# Designing a nanobody against a Flavobacterium Rieske domain-containing protein

A phenylalanine, next to a proline in a surface loop, marked the site considered here on a Rieske domain-containing protein from Flavobacterium. The binder was a nanobody of 114 residues, numbered sequentially along its chain rather than by an antibody convention. All structures and binding effects described here were computed, not measured.

Target sequence: MKKILPLLIAIISILSCSDDDIRTRNPFLPNYAVNVQVNLNLPAYSDLNYAGNAVWINSGSSGINGIILFNAGGSYLAWEATCPNQIPQNCSVLEISEPNVLCPCDNVTYSLYTGLPNADLRYPLMQYRTEVTGNVIRIFN

Starting nanobody: QVQLVESGGGLVQAGGSLRLSCAASGSISSIESAGWYRQAPGKQRELVAAIGDEDYTDYADSVKGRFTLSRDNAKNTVYLQMNSLKPEDTAVYYCNVDSEGEYWGQGTQVTVSS

A model of the two together, with the target as the first chain:
């Protein structure tokens, strides 16, 4: 048991580095704690059962301006609802226009599939992790 | 281990200037990104200036045109030049640096009297 535990720790550390290899830290966006659960059976979230739909979640520990949760047709992607290329201000709340979001600060759109802007800008949408268990999606960082 | 030491805070009259410094000590190879946060009593901490890779820089609306962020990579030091200070700029200012991890300073008080 003790000899297996050190090996398992080493293996886990190597596998966890893949998430740390993605340099998604955005210096303009505060890194607030995110921990939200979404139940797909609730009427507010029923559109998320269909690919191409997004829902804005702005309750609980939902980051800076909330979470945009998107059904990408085989996976769920969770995005911070804040424009990623400026320090947050009054115009920074992203507006959903599937399959994109619009940043009112600079009129740039970002793909909900990729997080990438339609312009030559440095930062994509800030992404949160998702974990699906039955009809519940946990969104966290 | 890396430590961040802020300095340059103090008491200043409205319209005055201060320059904050944030020096990274210890084993740090380079600053990848940095920011200055502030927290006034009873308020949430807010980011007021940040610099990323390739020197992409932005400021909160409340400080644009008055604050200038810069860095000296040879000294592993980040600066915040604060001009035309207002009483609402009164806060504890914290340096945040990302290198091979995220680091925070202990804070420096800035007080702007009217």
């Amino acid at each position: 048991m003790k000899k297996i535990l050190p090996l398992l720790i080493a293996i886990i550390s190597i596998l966890s580095c893949s998430d740390d290899d993605i340099r998604t830290r955005n210096p303009f966006l505060p890194n607030y704690a995110v921990n939200v659960q979404v139940n797909l059976n609730l009427p507010a979230y029923s559109d998320l059962n269909y690919a191409g739909n997004a829902v804005w979640i702005n309750s609980g520990s939902s980051g800076i301006n909330g979470i945009i949760l998107f059904n990408a047709g085989g996976s769920y992607l969770a995005w911070e609802a804040t424009c990623p290329n400026q320090i947050p201000q009054n115009c920074s709340v992203l507006e959903i226009s599937e399959p994109n979001v619009l940043c009112p600060c600079d009129n740039v759109t970002y793909s909900l599939y990729t997080g990438l802007p339609n312009a030559d800008l440095r930062y994509p949408l800030m992404q949160y992790r998702t974990e699906v268990t039955g009809n519940v999606i946990r969104i966290f960082n | 281990q890396v430590q961040l030491v802020e300095s340059g805070g103090g008491l200043v009259q409205a319209g005055g200037s201060l320059r904050l410094s944030c020096a990274a000590s210890g084993s740090i190879s380079s600053i990848e990104s940095a920011g200055w946060y502030r927290q006034a009593p009873g308020k949430q901490r807010e980011l007021v200036a940040a610099i990323g890779d390739e020197d992409y820089t932005d400021y909160a609306d409340s400080v644009k045109g008055r604050f200038t962020l810069s860095r000296d990579n040879a000294k592993n030091t980040v600066y915040l030049q604060m001009n035309s200070l207002k009483p609402e700029d009164t806060a504890v200012y914290y340096c945040n640096v990302d290198s091979e991890g995220e680091y925070w300073g202990q804070g420096t008080q800035v007080t702007v009297s009217s």

In the starting model, the target's P27 and F28 lay against the binder's A50, with S33 also touching P27 and L47 and D58 touching F28. Acidic binder residues paired with three target arginines: E32 with R23, D98 and E102 with R25, and D53 with R122. Each variant was made from the running best, initially this design, and compared with it.

1. D53Q replaced the CDR2 aspartate that formed a salt bridge with the target's R122. The predicted verdict was much weaker binding, and the variant had no reliable docked position. Glutamine can form hydrogen bonds but is longer and uncharged, so the short, negative side chain probably helped to anchor the nanobody.

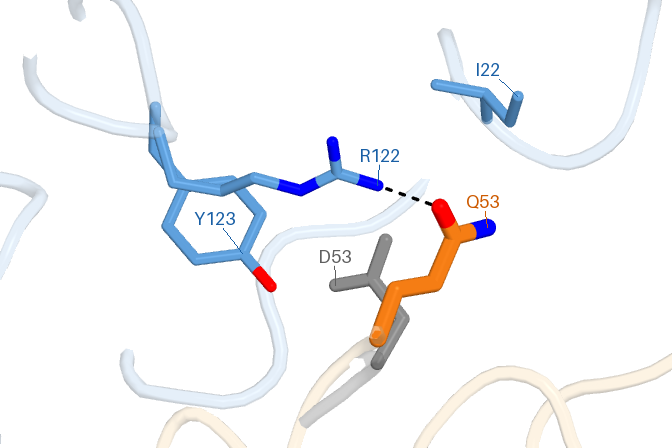
D53Q near the target's R122 and Y123, with the old side chain in gray, the new one in orange and target residues in blue. Only one of the repeated predictions is pictured each time, with dashes for its possible hydrogen bonds; the description keeps to bonds found in a majority of the models.

2. A50Y+I51F+G52K+D98M altered three CDR2 residues lying at or near the target's P27, along with a CDR3 partner of the target's R25. After these substitutions, the binder was expected to bind far more loosely, and no convincing complex emerged. Crowding near P27 and removal of a charge pair were both plausible causes.

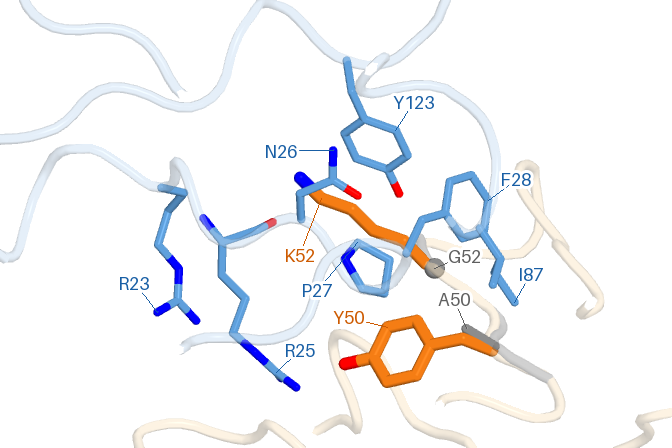
A50Y and G52K near the target's P27, F28 and Y123, with the variant laid onto the earlier pose.

3. G52P changed a CDR2 glycine that grazed the target's P27 and Y123. In the computational screen, it was predicted to weaken binding greatly, leaving the binding mode uncertain. Proline restricts the backbone and lacks an amide hydrogen, either of which may have disturbed the loop just before the binder's D53.

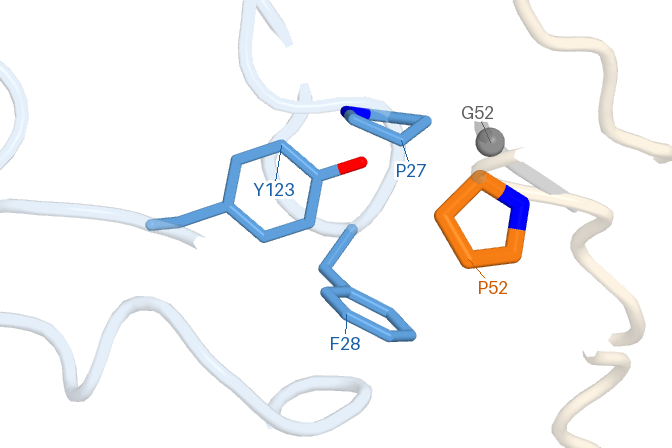
G52P beside the target's P27, F28 and Y123.

4. G52M+D53W+D58Y+N96D changed the same glycine, the partner of the target's R122, and a CDR3 asparagine with no lasting contact. It also replaced D58, which touched the target's F28, Q86 and I87 and hydrogen-bonded to the I87 backbone. The set seemed to diminish predicted affinity sharply, and the nanobody could not be placed with confidence. Losing D53 might have sufficed, as in variant 1.

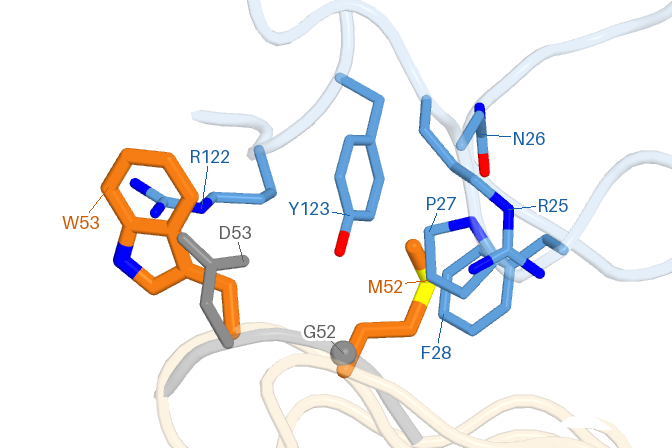
D53W and G52M near the target's P27, F28, R122 and Y123, with the variant superimposed on the earlier pose.

5. D53Y+D58M replaced the two CDR2 aspartates that held the target's R122 and the backbone of its I87. In predicted binding, the variant was far inferior to the running best, with no dependable pose. Neither replacement carried a negative charge, and methionine is a poor hydrogen-bond partner, so both polar links were probably forfeited.

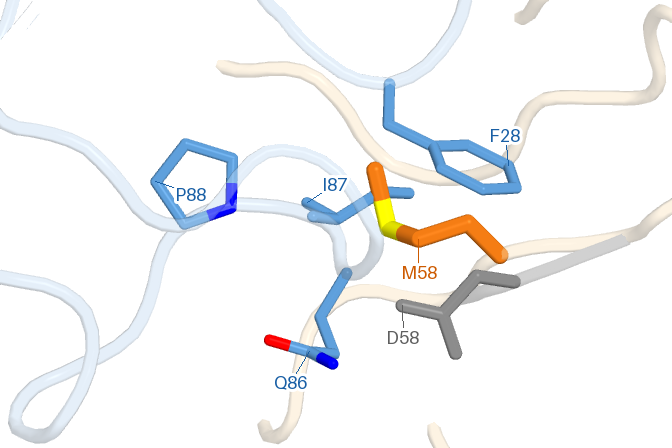
D58M beside the target's F28, Q86 and I87, with the variant laid onto the earlier pose.

6. S33Y+A50I+G52I+D53H enlarged three small residues around the target's P27 and exchanged the partner of its R122. The computed verdict was weaker binding. Y33 still touched P27, I50 additionally reached the target's I87, and I52 lay against P27, F28 and R122. H53 hydrogen-bonded to R122, while the binder's Y56 lost R122 and its D58 lost F28. The added hydrophobic contact apparently did not repay these losses and the missing salt bridge.

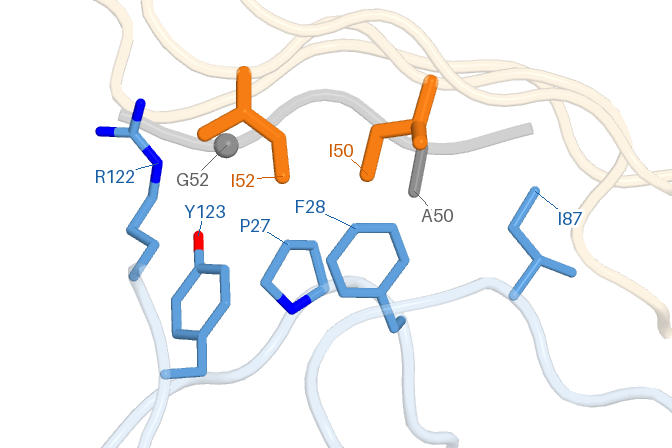
A50I and G52I among the target's P27, F28, I87 and R122.

7. A50V+D53N+D58N+Y59W enlarged the alanine on the target's P27 and F28, neutralized the aspartates facing its R122 and I87, and replaced a tyrosine that brushed I87. Afterwards, the binder was predicted to bind much more loosely and lacked a well-defined position. Asparagine nearly matches aspartate in shape, which hinted that charge mattered, although the other two substitutions could have contributed.

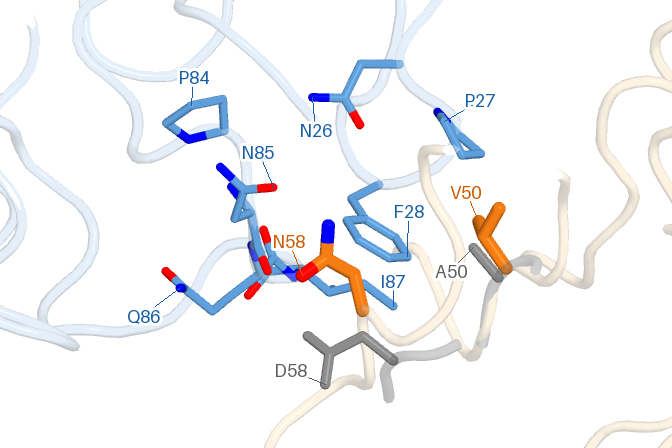
D58N and A50V near the target's P27, F28 and I87, with the variant superimposed on the earlier pose.

8. D58H+N96R replaced the aspartate bonded to the target's I87 backbone and a CDR3 residue without a steady partner. The screen predicted that the pair would weaken binding severely, and it yielded no trustworthy complex. Histidine may have fitted poorly against I87, or the new arginine may have been repelled by the target's R25.

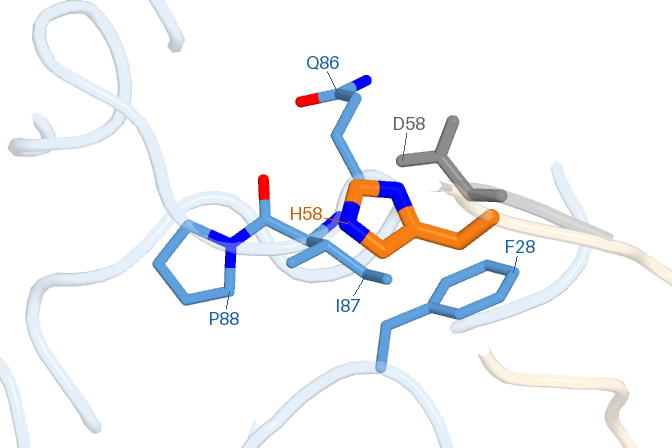
D58H beside the target's F28, Q86 and I87, with the variant laid onto the earlier pose.

9. D58M+D98Q removed the carboxylates that engaged the target's I87 backbone and R25. It seemed to diminish computed affinity greatly, and the docking was unresolved. Every variant lacking D58 had fared this way, suggesting that its hydrogen bond mattered, but each had carried other substitutions too.

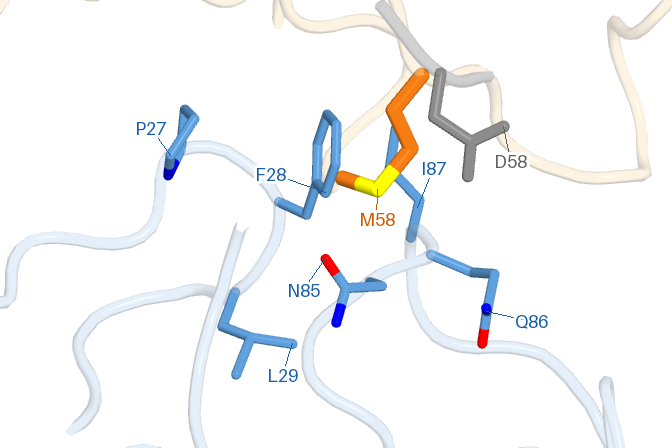
D58M near the target's F28, Q86 and I87, with the variant superimposed on the earlier pose.

10. Y56D+E100P replaced a CDR2 tyrosine resting on the target's R122 and a CDR3 glutamate with no regular contact. In predicted binding, the variant was far superior to the running best and took its place. D56 touched the target's F28 and hydrogen-bonded to its Y123, whereas P100 made no steady contact. The binder's framework also engaged more of the target: Y37 and L47 met P30, and the R45 backbone hydrogen-bonded to Y32. This suggested an adjusted seating of the nanobody, which could have come from the smaller residue at 56, a stiffer CDR3, or both.

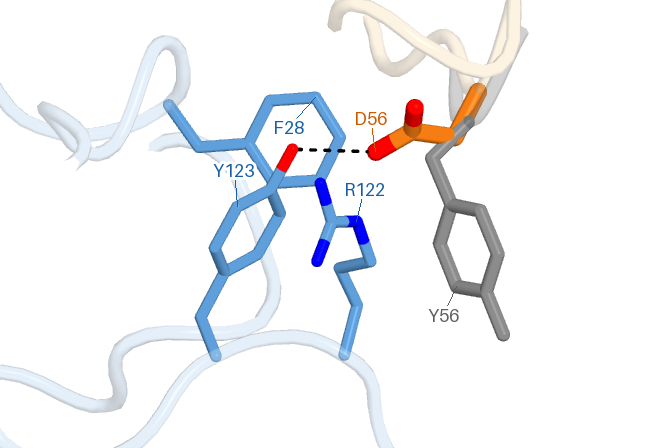
Y56D near the target's F28, R122 and Y123.

11. G52D added a carboxylate where glycine had only skimmed the target's P27 and Y123. The predicted verdict was stronger binding, and the variant became the running best. D52 lay against the target's F28, formed a salt bridge with R122 and hydrogen-bonded to Y123, a bond that the binder's D56 gave up. Framework Q44 also reached the target's Y32. Unlike proline, aspartate presumably supplied a polar partner without locking the backbone, although the two were tried in different backgrounds.

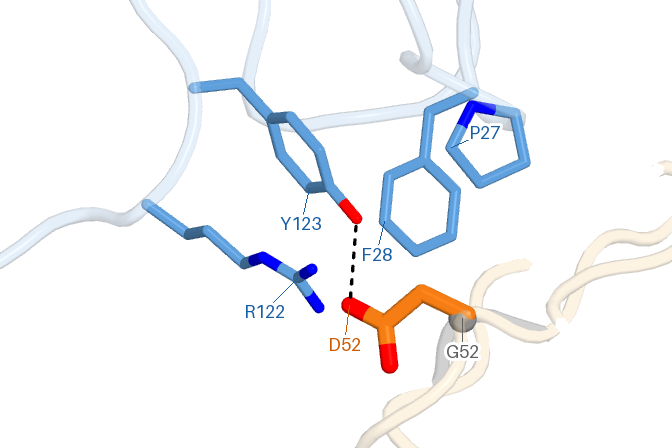
G52D among the target's P27, F28, R122 and Y123, with the old binder laid onto the new pose.

12. I51L exchanged a CDR2 residue in marginal contact with the target's P27 and F28 for its isomer. After I51L, the binder was expected to bind about as before, and the running best was retained. Leucine was equally peripheral, and the binder's D52 lost its contact with F28 at no evident cost. This side chain probably contributed little directly.

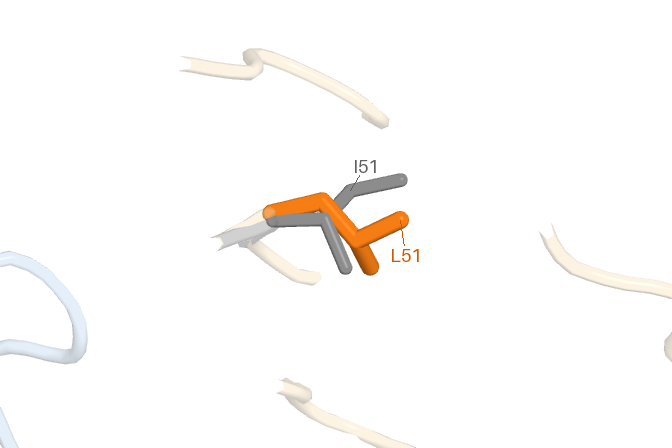
I51L, with no target residue close enough to be drawn.

13. E54D shortened a CDR2 glutamate that by then rested against the target's R122. The screen predicted essentially unchanged binding, so the substitution was not kept. D54 formed a salt bridge with R122, but that arginine already had the binder's D52 and D53 as partners, and a third carboxylate may have had little to add.

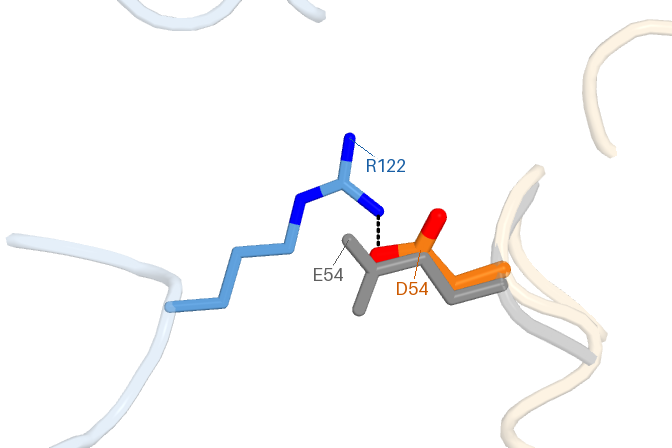
E54D beside the target's R122.

14. I51Y+E54Q+D56R+T57I changed the glutamate on the target's R122 and three CDR2 residues that only brushed its F28. The combination seemed to enhance predicted affinity and was carried forward as the running best. Q54 and R56 both lay against R122, Y51 remained peripheral, and I57 had no lasting contact. The binder's D52 gained packing on the target's Y123 but lost its salt bridge with R122. Arginines can stack despite their like charges, and removing two acids may have eased repulsion within CDR2, but no single substitution could be credited.

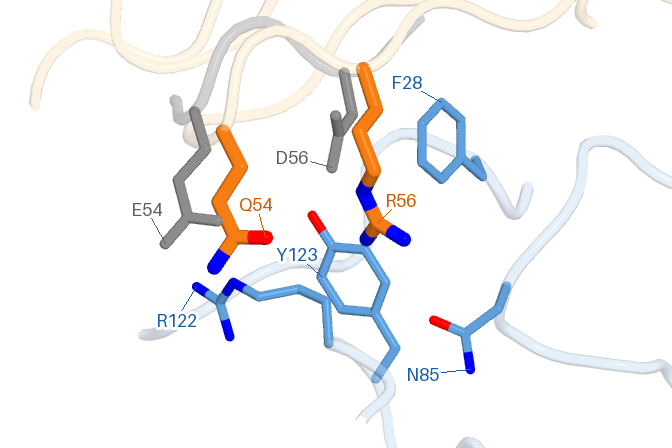
D56R and E54Q near the target's F28, R122 and Y123.

15. E102Q neutralized a CDR3 glutamate that packed against the target's R25 and formed a salt bridge with it. In predicted binding, the variant was roughly on par with the running best, which stayed in place. Q102 kept the packing without the salt bridge. The charge was presumably dispensable because the binder's D98 still paired with R25.

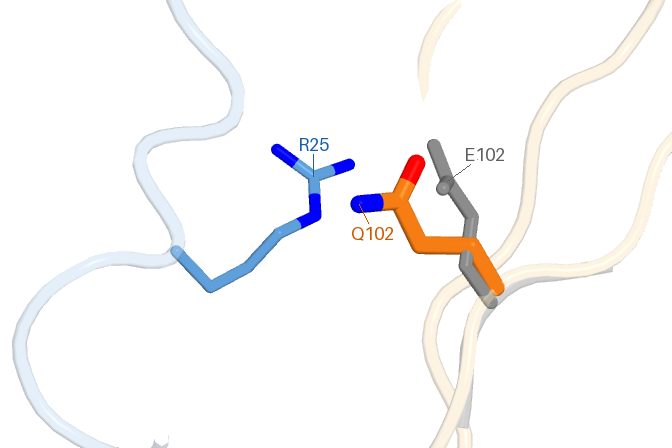
E102Q beside the target's R25.

16. Y51I+R56Y+I57A+D98K changed two peripheral CDR2 residues and the arginine on the target's R122, and reversed a charge facing its R25. The computed verdict was much weaker binding. Y56 touched the target's F28, R122 and Y123, and the binder's D52 regained its salt bridge. However, K98 traded R25 for a hydrogen bond to the target's T24 backbone, and the framework contacts of Y37, Q44 and R45 with the target's P30 and Y32 disappeared. Repulsion from R25 or the return of tyrosine at 56 may have shifted the nanobody.

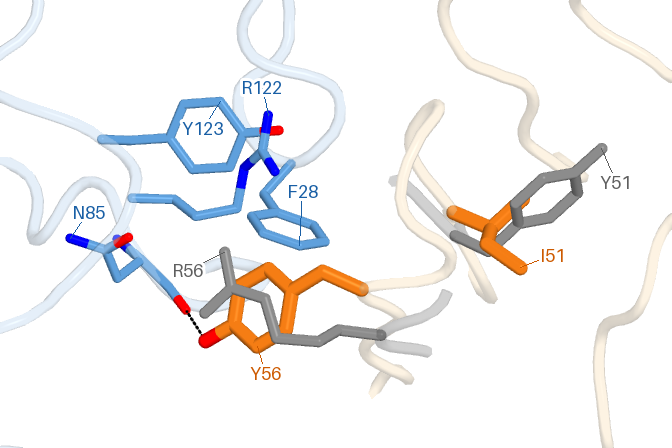
R56Y and Y51I near the target's F28, R122 and Y123.

17. A50M+E102W put larger side chains in place of the alanine on the target's F28 and the glutamate on its R25. After this pair, the binder was predicted to bind far more loosely, with no credible docked arrangement. Variant 15 had shown the charge at 102 to be expendable in the model, so bulk at one or both positions was the likelier cause.

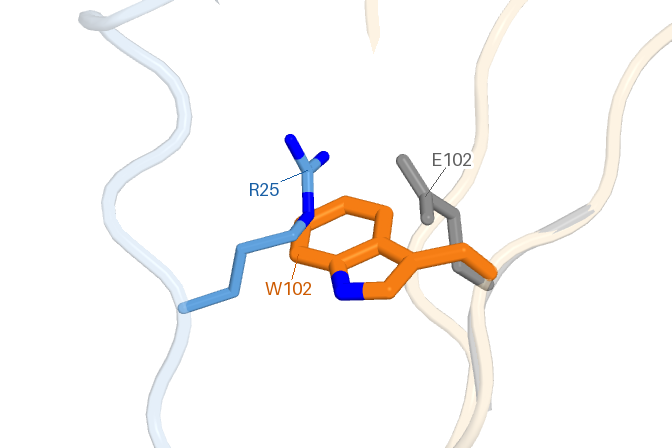
E102W beside the target's R25, with the variant laid onto the earlier pose.

18. S33R+Q54W+R56Y+D98E changed the serine on the target's P27 and two residues on its R122, and lengthened the aspartate paired with its R25. The screen predicted greatly weakened binding and could not settle on a pose, so the variant was set aside. All the replacements were large or longer than the originals, and crowding was possible, but no contacts were available to locate the cause.

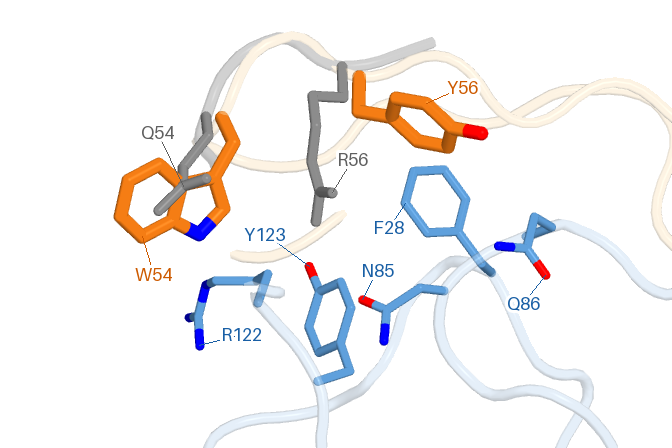
R56Y and Q54W near the target's F28, R122 and Y123, with the variant superimposed on the earlier pose.

The best design overall was variant 14, which differed from the start by I51Y+G52D+E54Q+Y56R+T57I+E100P. It was predicted to bind far better than the starting nanobody, and its interface was modelled with confidence.

Final nanobody: QVQLVESGGGLVQAGGSLRLSCAASGSISSIESAGWYRQAPGKQRELVAAYDDQDRIDYADSVKGRFTLSRDNAKNTVYLQMNSLKPEDTAVYYCNVDSPGEYWGQGTQVTVSS

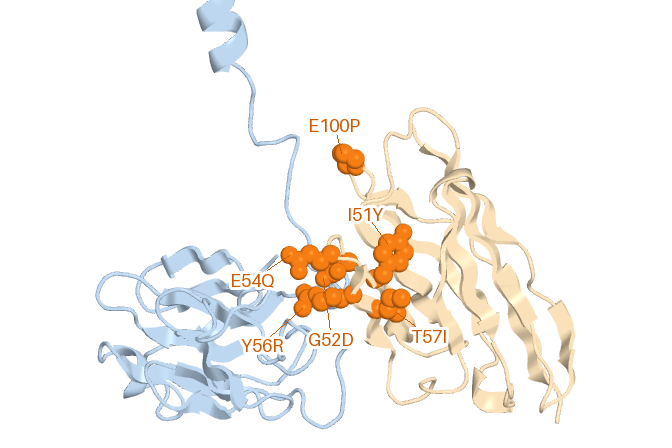
The final complex, with the target in pale blue, the binder in pale orange and the side chains that differ from the start as orange spheres.

The predictions favored a binder that enclosed the target's P27 and F28 with small or medium side chains at S33, L47, A50, D52 and D58. They also favored framework contact, through Y37, Q44, R45 and L47, with the target's P30 and Y32. Single substitutions gave the clearest support to aspartate at binder position 53, paired with the target's R122, and at 52, beside its Y123. Aspartates at 58, for the target's I87 backbone, and at 98, for its R25, also appeared worth keeping, although neither was changed alone. Binder positions 54 and 102 could pack against the target's arginines without a negative charge, and 51 tolerated some variation.

The predictions disfavored glutamine at binder position 53 and proline at 52. On the weaker evidence of combined substitutions, they also argued against enlarging 33 or 50, restoring tyrosine at 56, and placing positive charge opposite the target's R25.